Minibinder variants against the ATP-cone domain of Lactobacillus helveticus NrdR

The target, from the transcriptional repressor NrdR: LLVIKNDGTREPFNRKKILHGVMAAGQKRPISSDQFEQLVDHVENKVRKQGISEISSKKIGQYVMDELADLDDVAYIRFASIYREFKDMSS

The starting binder, 94 residues long: SEALLRELAALKGERAGLNAQIDALLPIHQAHAGKLEEVLAKMDAGDDTDETKYQYRKYVKLAIGVYFQILALDNRQTVVSKKIKAVKAKLANQ

Backbone model:
């Protein structure tokens, strides 16, 4: 499974990047480690259910935003503010 | 063809205009998010007043509202980018 970044380059899907990004967005919020892991599991499952070998970093970011909107408004806002580059997955 | 090259230039101009609008909205979103961080710091310090709770909800709404404006522009930019790809494909087949 490859991630297509905004500049057209490709890199392997890396769940740790997603996990670190959402943990940064959720800093000091009442969100447990299990909740972060569950969020990333949901995103990874949505990606793999597409049955495709390549996915845009933008689409992954949309899945993360959808999950965060249901989890914590502050983390959602922080992710949107901090991770314009998350669509690139290279930051 | 000169017609295709003109169409491509026009589409690239439209995409650049959309990017400029998004870039203008990003600092506004960041300003609202920054105000929210100030309110959160007051709450962490023990401020539980109705004014602080109001400010929390205000800046959450403002920040999310600006983000939705950015998202709408980004969705339109996606349409323009698809048109650019199609025109480039026609040019490559000449």

Two binder helices cover a helical patch of target residues M65, V74, Y76, I77 and A80, with salt bridges to target K58, R78, R84 and K87. All structures and binding effects here are computed, not measured. Each candidate carries substitutions in the parent sequence, the best binder so far, and these are kept only where stated.

1. I64L alters a helix 2 residue resting on target Y76 and I77. Is this candidate predicted to bind less or more avidly than the parent sequence? About equally. Leucine keeps both contacts, although the pose shifts and binder D23 and H29 lose theirs.

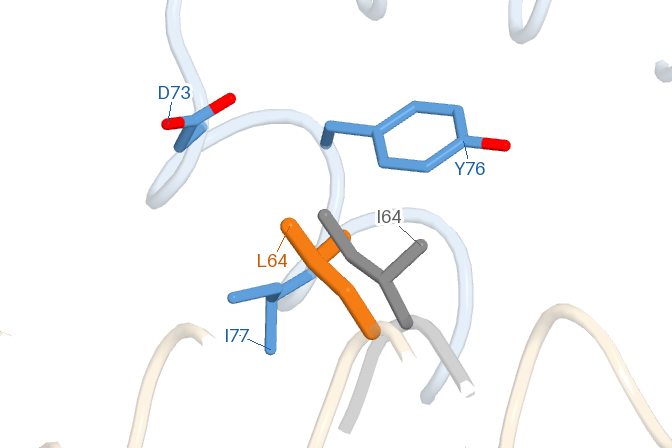
Binder I64L, with the old side chain gray, the new one orange, and target D73, Y76 and I77 blue. Here and below, any dashes link polar atoms that lie close in one sampled model; the text follows the consensus of the predictions, so the two can differ.

2. L26M replaces a helix 1 leucine lying against target R84. Would it tighten or loosen the predicted grip? Neither, likely. Methionine only grazes target A80, S81 and R84, suggesting that close packing here contributes little.

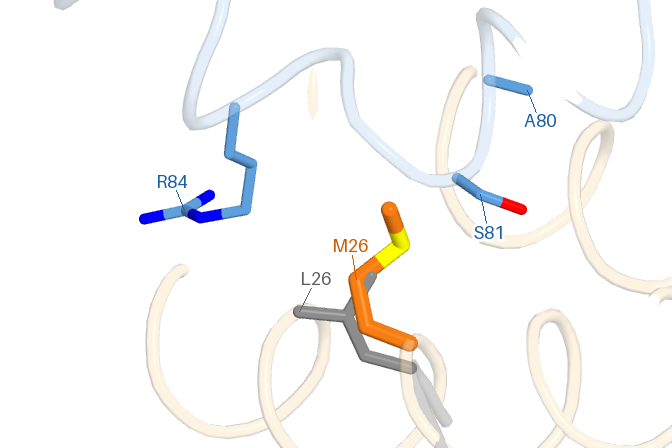
Binder L26M beside target A80, S81 and R84.

3. L26M, E37Y and Y56F change residues that respectively touch target R84, pair with R78 and rest on V74. Is the computed effect on affinity positive, negative or null? Strongly negative. No reliable pose emerges. Since L26M alone is tolerated, suspicion falls on the other two, particularly the loss of glutamate's charge.

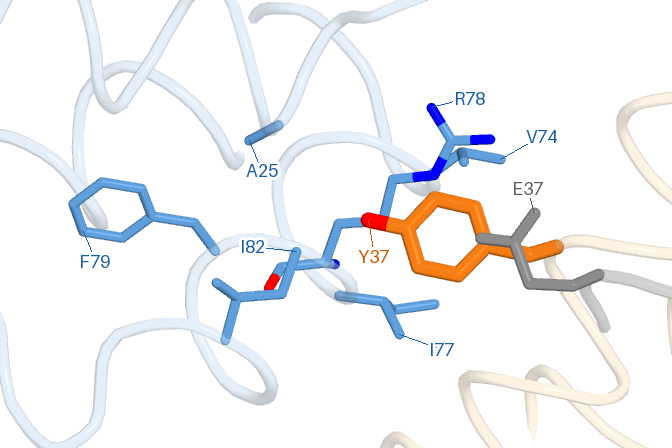
Binder E37Y laid onto the parent's pose, near target V74, I77 and R78.

4. Q30L, E37N and I64Q replace a light contact with target S81, the salt bridge to R78 and packing against Y76 and I77. What is the likely effect? A large predicted loss in binding. The binder cannot be placed with confidence; removing a charge and making a greasy contact polar may both hurt.

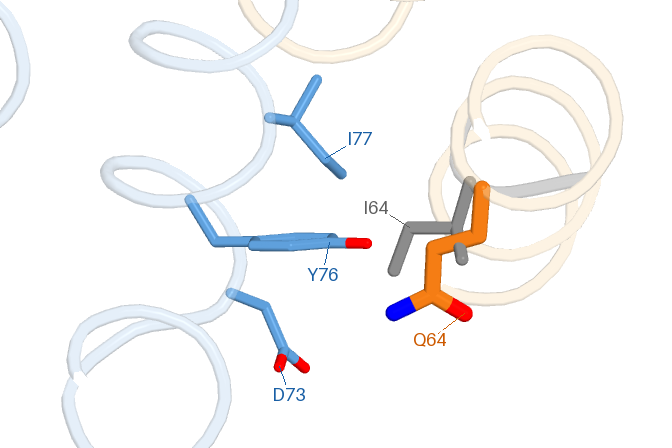
Binder I64Q beside target D73, Y76 and I77.

5. L40D, A63F and Y67L alter the contacts with target V74, with I77, and with M65, Y76 and A80, respectively. Should this candidate bind less or more avidly? Far less, by prediction. Its pose is uncertain. Burying a charge, crowding a small site and removing a broad ring are all plausible costs.

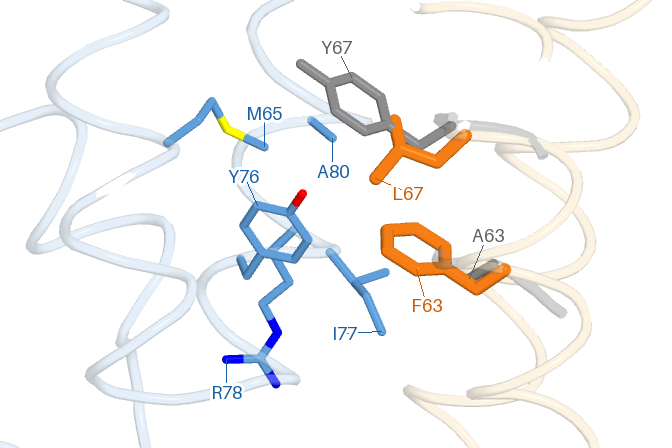
Binder Y67L and A63F laid onto the parent's pose, near target M65, Y76, I77 and A80.

6. D23I, A63N and I64L change the salt bridge to target R84 and two residues covering target I77. Would they tighten or loosen the modelled grip? Loosen it greatly. No dependable structure results. Candidate 1 tolerates both I64L and the loss of that bridge, so polar asparagine against target I77 is a suspect, though untested alone.

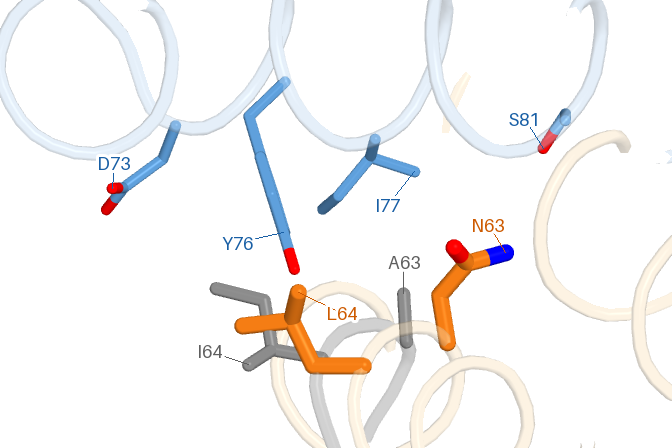
Binder I64L and A63N with target D73, Y76, I77 and S81.

7. I22V, E37D and I64A shorten residues that brush target R84, pair with R78 and cover Y76 and I77. Is the predicted effect on affinity positive, negative or null? Sharply negative. The docking is unresolved. Aspartate keeps the charge but may lack the reach, while alanine may leave a gap.

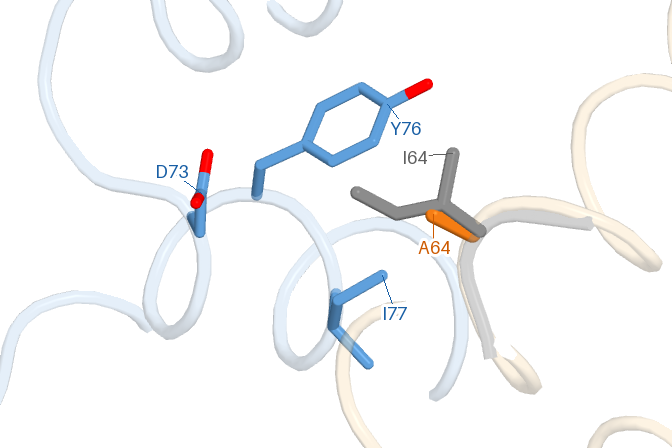
Binder I64A with target D73, Y76 and I77.

8. L26F, A33R and Y56R replace the leucine on target R84, an alanine skimming I77 and S81, and the tyrosine on V74. What is likely to happen? Predicted binding falls steeply. There is no trustworthy pose to inspect, but two new arginines may suit this partly hydrophobic, already arginine-rich surface poorly.

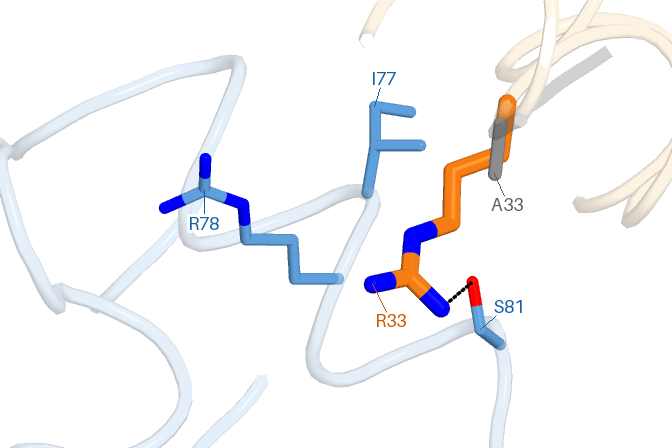
Binder A33R near target I77, R78 and S81.

9. A33S, L36F and F68I alter that same alanine, a leucine against target I77 and a ring just reaching target Y76. Is binding expected to be less or more avid? Much less. No convincing complex forms. Phenylalanine may crowd target I77, but the three effects cannot be separated.

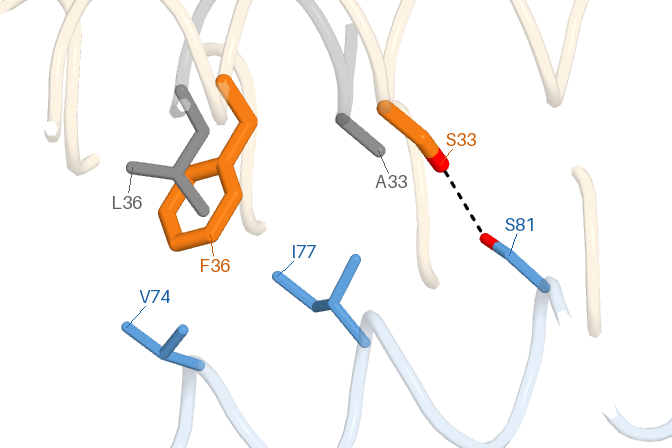
Binder L36F and A33S with target V74, I77 and S81.

10. D74S replaces a helix 2 aspartate that forms salt bridges with target K58 and K87. Would it tighten or loosen the predicted grip? Tighten it. Serine hydrogen-bonds to target K58 and the F86 backbone, and nestles against F86. Binder R15 and N19 gain contacts along the same target loop, while binder D23 and L26 release target R84. The smaller side chain probably lets the loop settle against the binder. D74S joins the parent sequence.

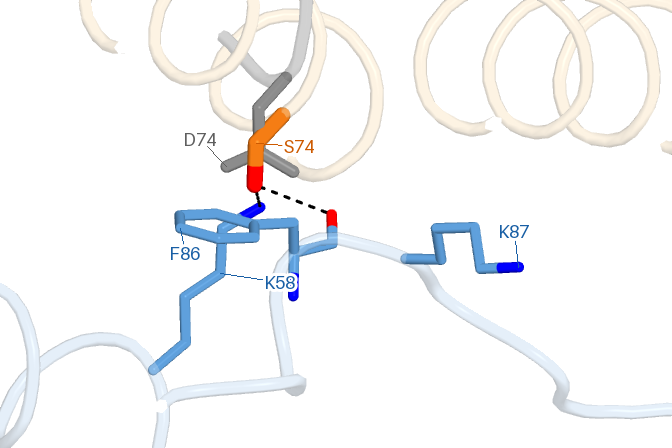
Binder D74S with target K58, F86 and K87.

11. H29F replaces a helix 1 histidine that touches target I77, A80 and S81 and hydrogen-bonds to the last. Is the computed effect on affinity positive, negative or null? Positive. Phenylalanine covers the same residues, and binder Q30 now hydrogen-bonds to target S81. A nonpolar side chain seems to suit this largely hydrophobic patch better. H29F is carried forward.

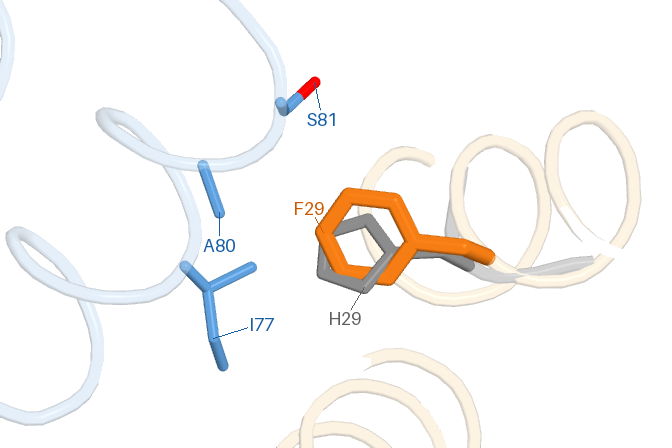
Binder H29F against target I77, A80 and S81.

12. F68H changes the helix 2 ring that grazes target Y76. What is the likely effect? No real change in predicted binding. Histidine hydrogen-bonds to target Y76, and binder I64 gains contact with target D73. The new bond may only repay the cost of shedding water.

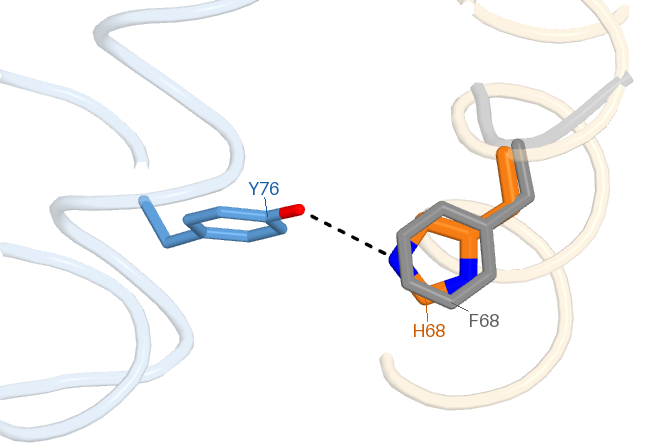
Binder F68H beside target Y76.

13. Y56M replaces the helix 2 tyrosine lying on target V74. Is this candidate predicted to bind less or more avidly? Less avidly. Methionine finds no lasting contact, and binder Q30 loses part of its hold on target S81. The rigid ring probably covers the valine better than a flexible chain can.

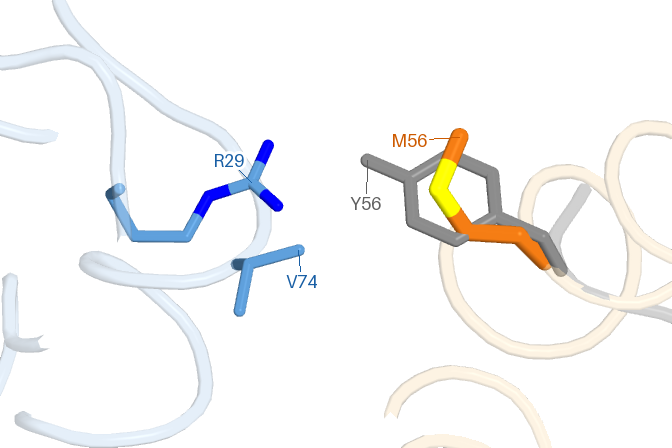
Binder Y56M with target R29 and V74.

14. F29L removes the ring covering target I77, A80 and S81. Would it tighten or loosen the modelled grip? Probably neither. Leucine retains target A80 and S81 but not I77, and binder Q30 loses some contact with target S81. Nonpolar character thus appears to matter more here than aromaticity.

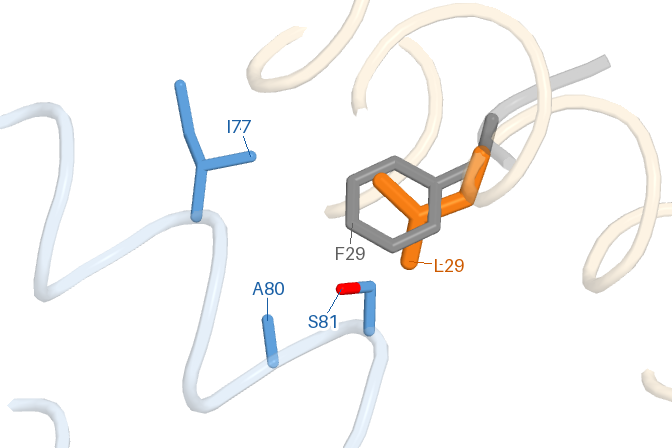
Binder F29L against target I77, A80 and S81.

15. F29Y, E37L and L40I alter that same ring, the partner of target R78 and a leucine on target V74. Is the predicted effect on affinity positive, negative or null? Heavily negative. The binder's placement is unreliable. The missing salt bridge is a likely cause, though the added hydroxyl and altered branching could contribute.

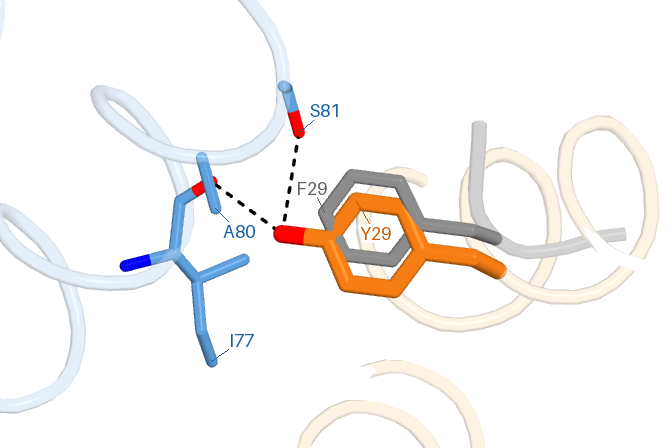
Binder F29Y with target I77, A80 and S81.

16. E37K reverses the charge of the helix 1 glutamate paired with target R78. What is the likely result? A large loss in computed binding. No credible pose remains, and lysine presumably repels the arginine. This single substitution supports the inference that disturbing the salt bridge also hurts candidates 3, 4, 7 and 15.

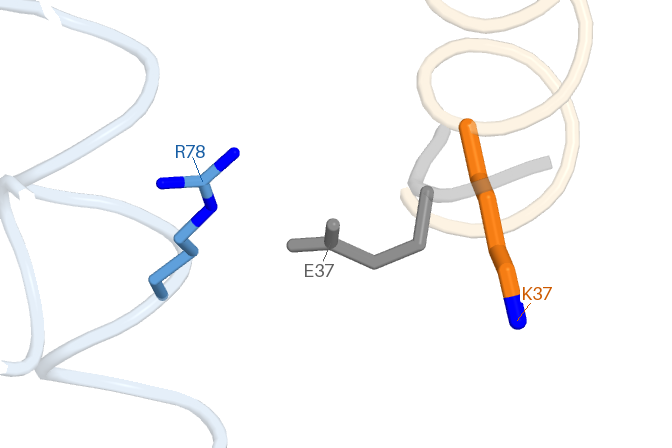
Binder E37K beside target R78.

17. N19W, L71Q and T78H replace an asparagine touching target K87 and bonded to the D88 backbone, a leucine grazing target R84, and a threonine hydrogen-bonded to target K58. Is binding predicted to be less or more avid? More avid. Tryptophan lies against target K87 and S90, histidine hydrogen-bonds to target D88, and glutamine makes only glancing contacts. Binder Q77 and S81 also engage the loop, while binder R15 lets go. A broader hold on the loop may explain the gain, but no single substitution can be credited. All three are kept.

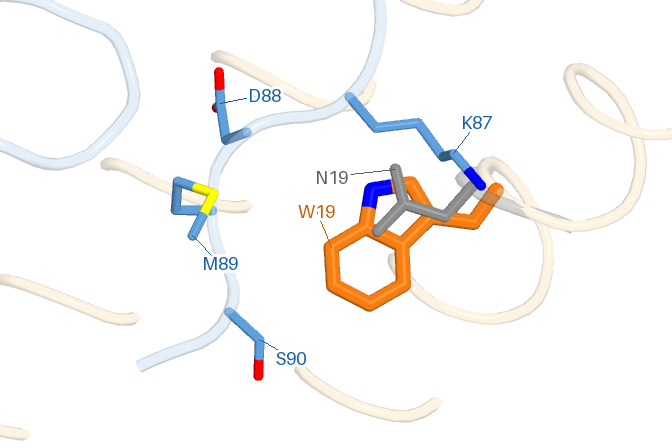
Binder N19W with target K87, D88, M89 and S90.

18. I70F enlarges a helix 2 residue resting on target F86. Would it tighten or loosen the predicted grip? Loosen it greatly. Phenylalanine still touches target F86, and binder F29 and Y67 gain contacts. However, binder S74 loses its packing and hydrogen bond with target F86, and binder Q30 loses a bond to target S81. The extra bulk probably displaces the loop.

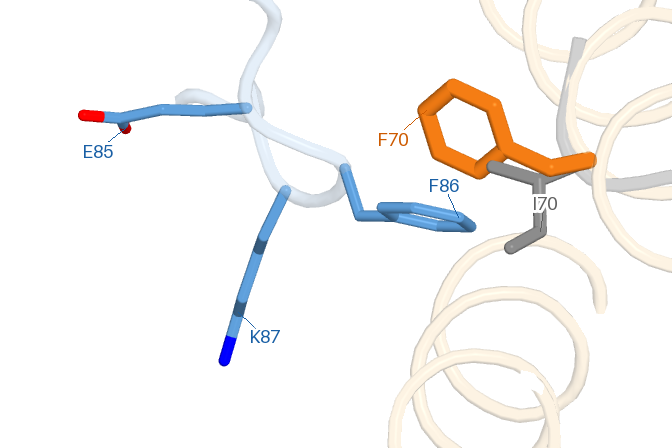
Binder I70F with target E85, F86 and K87.

The best design overall is candidate 17, which carries N19W, H29F, L71Q, D74S and T78H. It has a confidently modelled interface and is predicted to bind far better than the start.

Its sequence: SEALLRELAALKGERAGLWAQIDALLPIFQAHAGKLEEVLAKMDAGDDTDETKYQYRKYVKLAIGVYFQIQALSNRQHVVSKKIKAVKAKLANQ

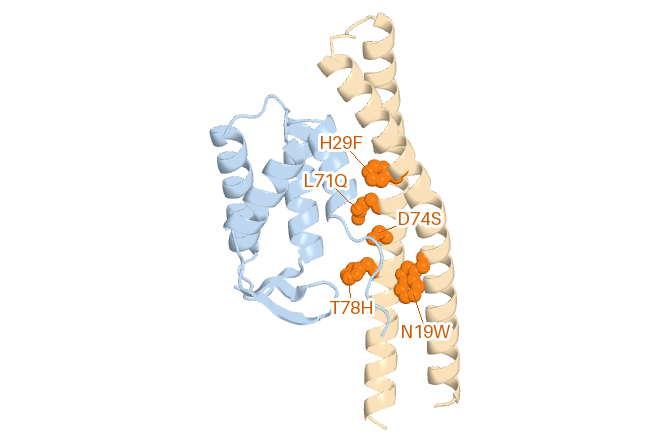
The final complex, with the target pale blue, the binder pale orange and side chains that differ from the start as orange spheres.

On the target's helical patch, the predictions favor hydrophobic cover beside a salt bridge from binder E37 to target R78. Binder position 29 suits phenylalanine or leucine, position 64 accepts isoleucine or leucine, and position 56 prefers tyrosine to methionine. Binder L40, V60, A63 and Y67 complete this surface, although none is tested alone.

Along the target loop from F86 to S90, the predictions favor a close fit with hydrogen bonds: a small serine at binder position 74, isoleucine at 70, and the combination of W19, Q71 and H78. They argue against a positive charge at binder position 37 and a bulky ring at 70. More tentatively, since the evidence comes from combined substitutions, they also discourage polar or oversized side chains facing target V74 and I77.